Side-chain changes in a minibinder against Q9ZU90

The starting design is a helical minibinder of 100 residues, and modelling finds no reliable placement for it on its target, the protein with UniProt accession Q9ZU90.

Target sequence: MKTELEEEEEEEWRSVHEVLLIVLPYLHSLFELLSMIRVSRSLRDAIRDETALWTKLVIEPPLSSRLTDDILSEFSSKSAGKLKTLILRQCLMVTNKGLRRVVDANPLITKIIVPGCSGLTPEGIMECVESLSKNNHKLETLHINGVNGFTKQHLSALYTYLSSEGTIDLEVCPKCDEVRMIPSCSRESCNQKQRKCRGCWLCIPRCAECAVCLVGSDTESQEAACGNDDVLCLECWLVLPKCRFCNKPYCTNHSSRRHEIAITDAASRPSFECEACYYRAGTNPYEVDYQI

Starting design: TDQERINDYMQEANELIDSGNFDQAVLMFFLAILISRDHNDKTMVAQIYNRLATLFSQMGNHWLAIYWYFLALNVATELGDQEMIQDVRDLLERIKSQHE

All structures and binding effects here are computed, and none has been tested experimentally. Each trial makes one or more substitutions in the baseline, meaning the best design so far.

1. The binder with Arg5Met/Leu27Trp/Trp63Thr is predicted to fare as poorly as the baseline. These substitutions remove a charge from helix 1, add bulk to helix 2 and trim helix 4, but no dependable pose emerges.

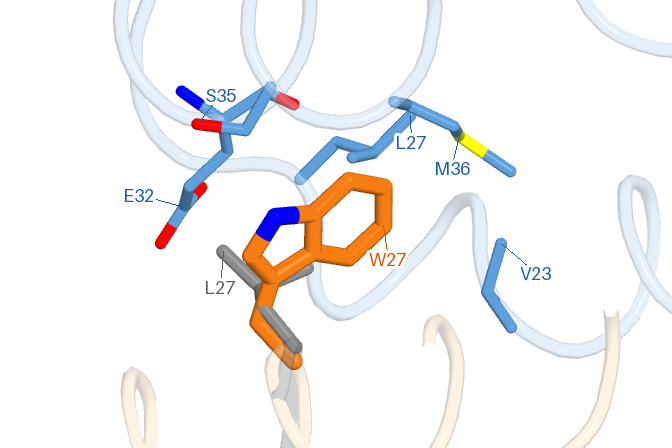
Leu27Trp near target Val23, Leu27 and Met36, with the old binder overlaid on the new pose, the old side chain gray, the new one orange and target residues blue. Throughout, dashed lines are the polar contacts of just the one model drawn; some don't hold up in repeat predictions, and the text doesn't count them.

2. Swap in Asp23Glu and predicted binding stays just as poor. Lengthening this acidic side chain on helix 2 is not enough to settle the binder on the target.

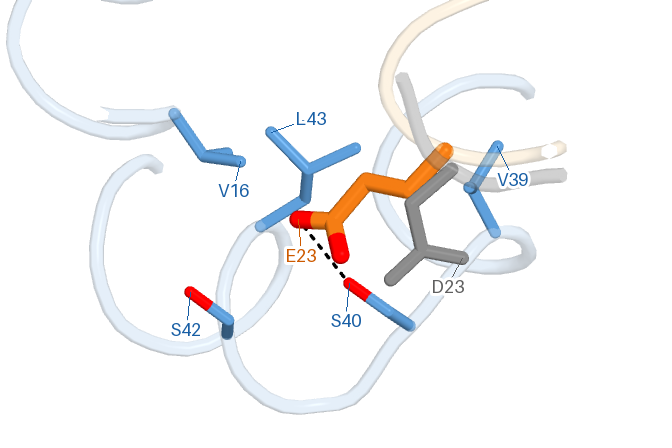
Asp23Glu near target Val16, Ser40 and Leu43.

3. Trp63Glu/Phe70Met/Asn74Asp leaves expected affinity at its poor baseline. Helix 4 becomes less aromatic and more acidic, but the placement remains too uncertain to interpret contacts.

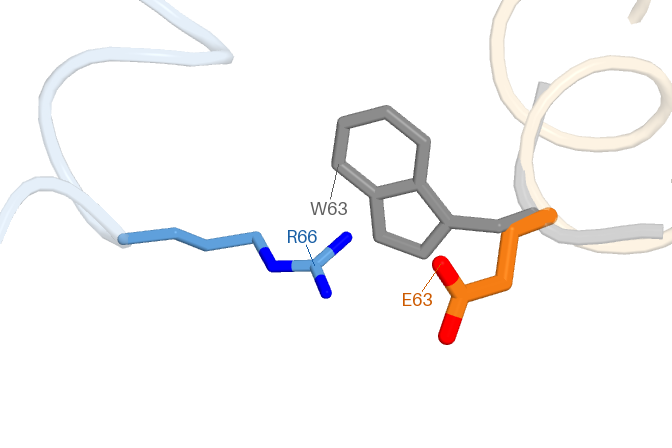
Trp63Glu near target Arg66, with the old binder overlaid on the new pose.

4. Leu34Phe gives a binder predicted to be on par with the baseline. The added ring on helix 2 brings no convincing pose, so the starting design stays.

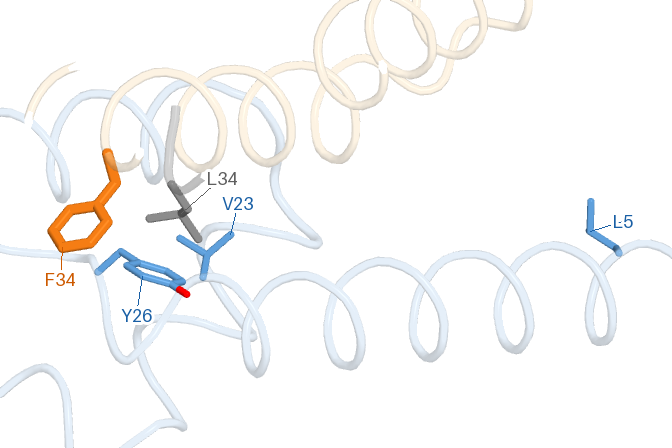
Leu34Phe near target Leu5, Val23 and Tyr26.

5. The binder with Asp23Glu/Gln24Met/Leu71Phe is predicted to outbind the baseline by a wide margin, and replaces it. A defined pose appears. On helix 2, Glu23 lies against target Val16, Ser40 and Leu43 and hydrogen-bonds to that serine, while Met24 meets target Val16. On helix 4, Phe71 rests against target Phe31 and Pro62. Added nonpolar surface on both helices plausibly anchors the binder. Glu23 alone is insufficient in trial 2, but the individual contributions here remain unresolved.

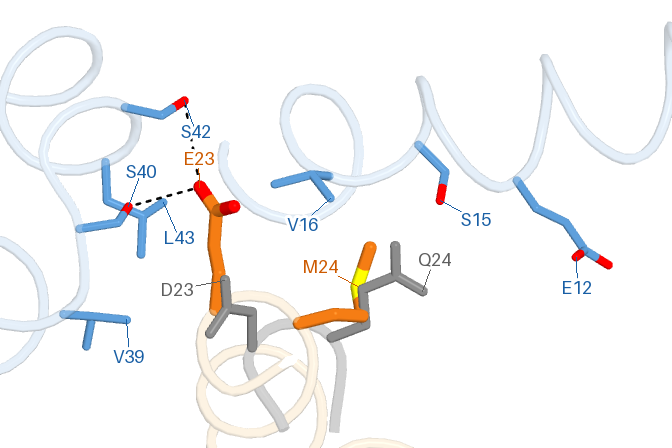
Asp23Glu/Gln24Met near target Val16, Ser40 and Leu43.

6. Swap in Asp38Glu/Met84Leu and the design is expected to bind much like the baseline, which stays. These positions, on helices 2 and 5, make no consistent target contact before or after. Contacts come and go elsewhere without net benefit.

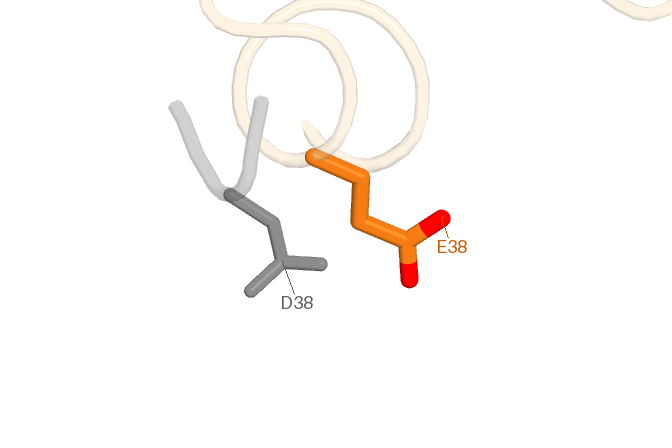
Asp38Glu, with no target residue close enough to draw.

7. Relative to the baseline, Leu64Phe raises predicted affinity and is carried forward. The leucine on helix 4 already contacts target Phe31, Ser35 and Arg38; phenylalanine keeps these and also reaches target Leu34. Made alone, this substitution earns the credit, probably because the broader ring fills the site more completely.

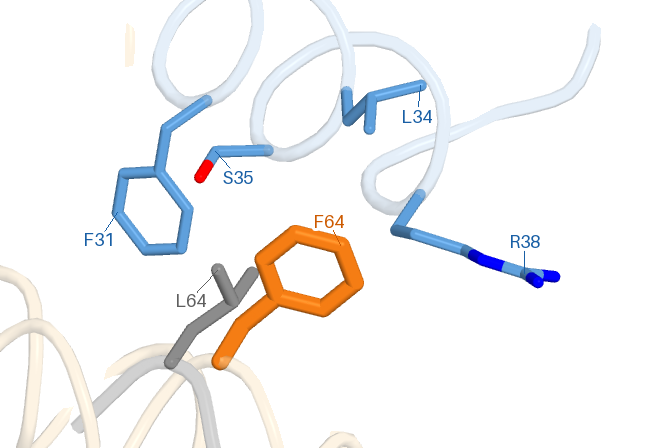
Leu64Phe near target Phe31, Leu34, Ser35 and Arg38.

8. Trp63Glu/Phe64Leu/Tyr67Trp gives a binder predicted to be looser than the baseline, and is dropped. On helix 4, Glu63 loses the tryptophan's glancing contact with target Arg66, and Leu64 gives up target Leu34. As the pose shifts, Trp67 keeps target Phe31 but exchanges Pro62 for Leu63 and Arg66. Undoing trial 7 is a plausible cause, though the other substitutions may contribute.

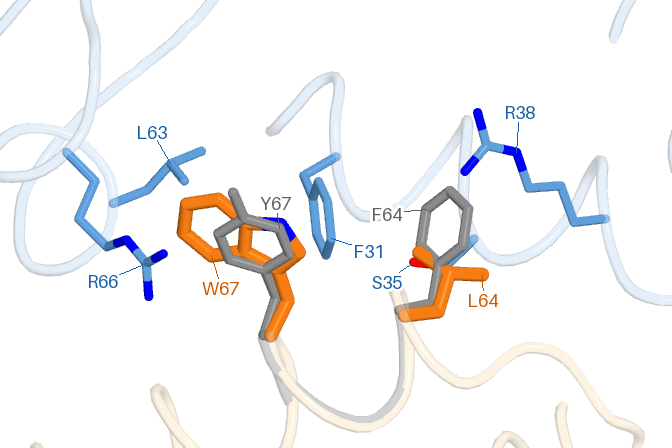
Phe64Leu/Tyr67Trp near target Phe31, Ser35, Leu63 and Arg66, with the old binder overlaid on the new pose.

9. The binder with Met24Leu/Asn61Glu/Gly80Asp roughly matches the baseline in predicted binding and is not kept. Loop residue 61 trades a hydrogen bond to the backbone of target Arg38 for a salt bridge with its side chain. Leu24 only grazes target Val16 and Val19, where methionine packs, and loop residue Asp80 brushes target Pro241. The effects may cancel, or each may be small.

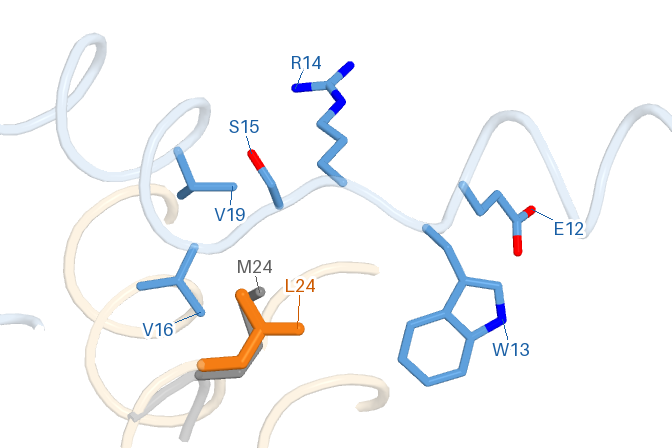
Met24Leu near target Trp13, Arg14, Val16 and Val19.

10. Swap in Leu16Gln/Leu34Phe/Met59Leu and the result is a stronger predicted binder, the new baseline. On helix 2, Phe34 extends the leucine's contact with target Tyr26 to target Val23 and Leu27, a nonpolar patch suited to a ring. Leu59 on helix 3 meets target Val39 as methionine does, and position 16 on helix 1 still has no steady partner. Phe34 is the likeliest contributor, though not isolated here. Its lack of effect in trial 4 suggests that extra packing helps only once the binder is seated.

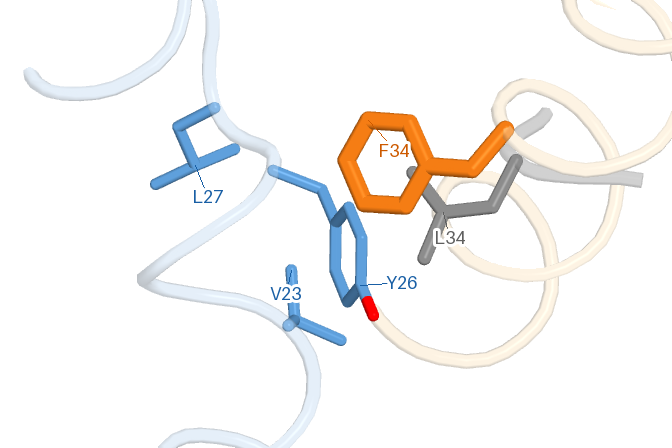
Leu34Phe near target Val23, Tyr26 and Leu27.

11. Met24Leu keeps computed affinity near baseline, and methionine stays. Both side chains lie against target Val16 and Val19, suggesting that this patch accepts either medium-sized hydrophobic residue.

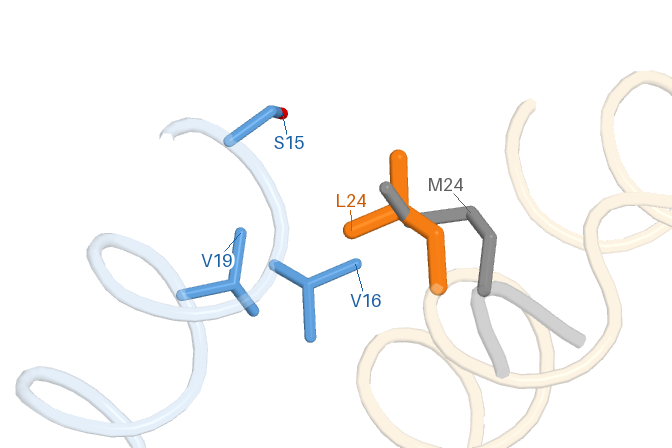
Met24Leu near target Ser15, Val16 and Val19.

12. Phe70Gln/Phe71Leu/Ile85Phe gives a binder predicted to be slightly tighter, and it becomes the baseline. On helix 5, Ile85 only skims target Glu260, whereas Phe85 packs against target Glu260, Ile263 and Pro270. On helix 4, Leu71 loses target Pro62 and most of its contact with target Phe31, while position 70 has no steady partner either way. Elsewhere, binder Thr77 gains target Pro241, and binder Gln82 gains target Ser268. The small margin may reflect new packing partly offset by the loss at position 71.

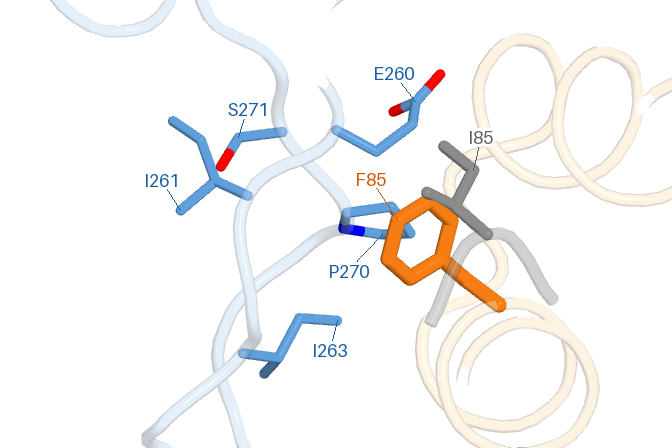
Ile85Phe near target Glu260, Ile263 and Pro270.

13. The binder with Met24Leu is predicted to match this updated baseline, which stays. Leucine keeps target Val16 but loses Val19, a contact that appears dispensable in this setting.

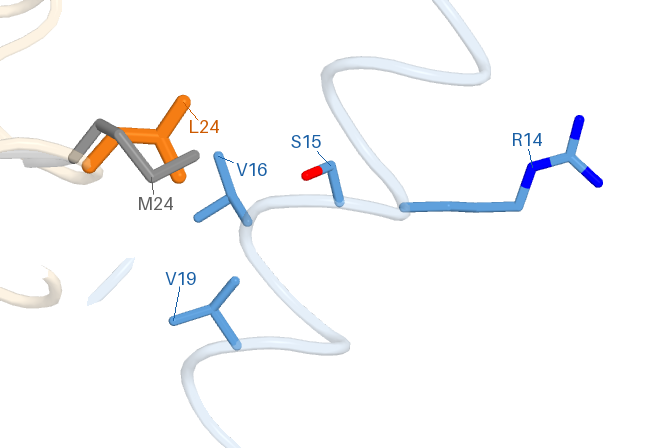
Met24Leu near target Arg14, Ser15, Val16 and Val19.

14. Swap in Asn14Lys/Phe22Tyr and modelled binding hardly changes, so neither is kept. Position 14 on helix 1 has no regular target partner, and either ring at position 22 on helix 2 merely brushes target Val39. New hydrogen bonds elsewhere, including those from binder Asn74 to target Ser255 and Arg258, bring no evident advantage.

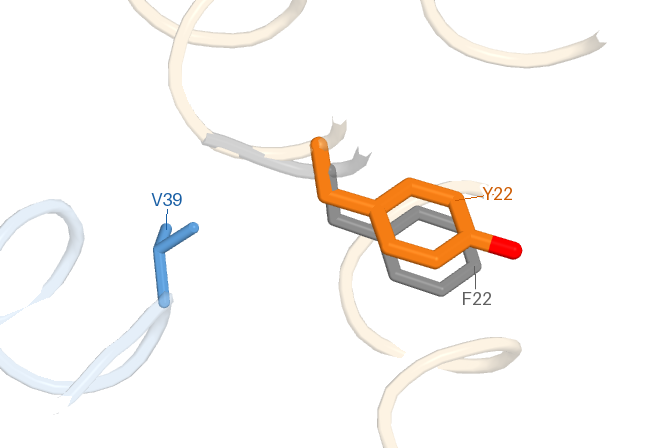
Phe22Tyr near target Val39.

15. Ser19Glu/Phe22Tyr holds expected affinity at about baseline and is set aside. Like the serine, Glu19 on helix 1 makes no lasting target contact, and Tyr22 again only grazes target Val39. Both positions seem too peripheral for the added charge or hydroxyl to matter.

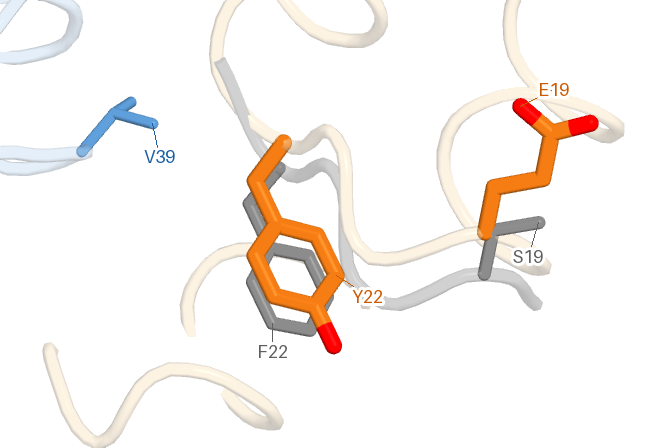
Ser19Glu/Phe22Tyr, shown with target Val39.

16. Thr77His/Gln82Phe gives a binder predicted to be on par with the baseline, which stays. On helix 4, position 77 leaves target Pro241 for Ser255 and Ser256 and makes a backbone hydrogen bond to target Arg258. On helix 5, Gln82 lies along a target loop, hydrogen-bonding to its backbone at Asp265 and Ser268. A phenylalanine side chain cannot make those bonds and instead meets target Pro270, Ser271 and Phe272. New packing apparently compensates for the lost contacts.

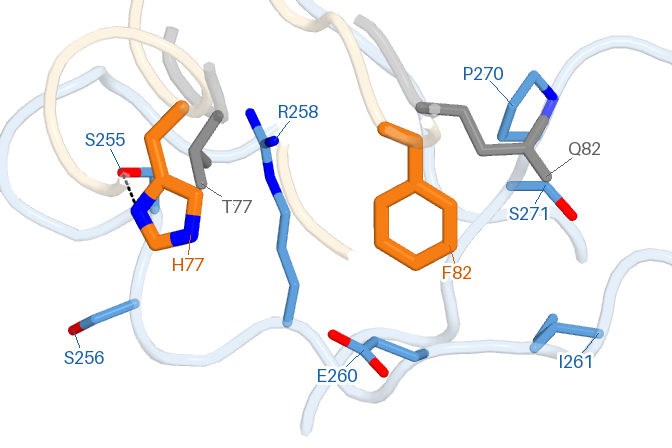
Thr77His/Gln82Phe near target Ser255, Arg258, Pro270 and Ser271, with the old binder overlaid on the new pose.

17. The binder with Asn61Glu is expected to match the baseline and is not adopted. A light touch on target Arg38 becomes packing and a salt bridge, as in trial 9. The cost of stripping water from the charges may offset their attraction, and some packing is lost elsewhere, including that of binder Phe34 against target Leu27.

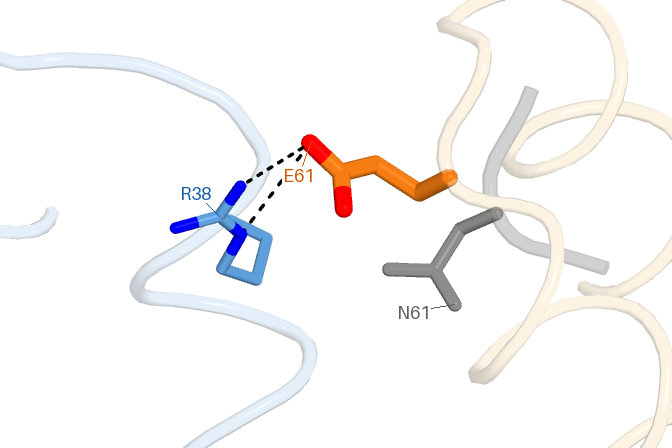
Asn61Glu near target Arg38.

The best design overall comes from trial 12. It carries Leu16Gln/Asp23Glu/Gln24Met/Leu34Phe/Met59Leu/Leu64Phe/Phe70Gln/Ile85Phe, with position 71 back at its original leucine. It is predicted to bind far better than the start, although confidence in its modelled interface is only moderate.

Final design: TDQERINDYMQEANEQIDSGNFEMAVLMFFLAIFISRDHNDKTMVAQIYNRLATLFSQLGNHWFAIYWYQLALNVATELGDQEMFQDVRDLLERIKSQHE

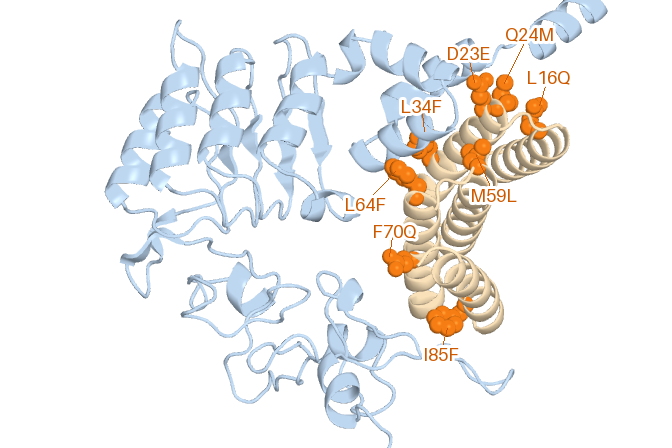
The final complex, with the target pale blue, the binder pale orange and side chains that differ from the start as orange spheres.

For this target, the predictions favor a broad hydrophobic face. On binder helix 2, Met24, Leu27, Phe30, Leu31 and Phe34 cover a target surface that includes Val16, Val19, Val23, Tyr26 and Met36, with leucine serving about equally at position 24. On helix 3, Phe56 and Leu59 cover target Val39. On helix 4, Phe64, Tyr67 and Trp68 gather around target Phe31, while Phe85 on helix 5 reaches target Ile263 and Pro270. The case for an aromatic ring is cleanest at position 64; at 34 and 85 it rests on combined substitutions.

Polar side chains complete the modelled interface: binder Glu23 bonds to target Ser40, binder Arg37 pairs with target Glu32, and binder Gln82 engages loop backbone. The predictions offer little reward for a salt bridge from position 61 or for the substitutions tried at peripheral positions, and they disfavor shrinking Phe64 together with Trp63Glu/Tyr67Trp. They favor seating helices 2 and 4 first, then enlarging hydrophobic side chains that have more nonpolar target surface within reach.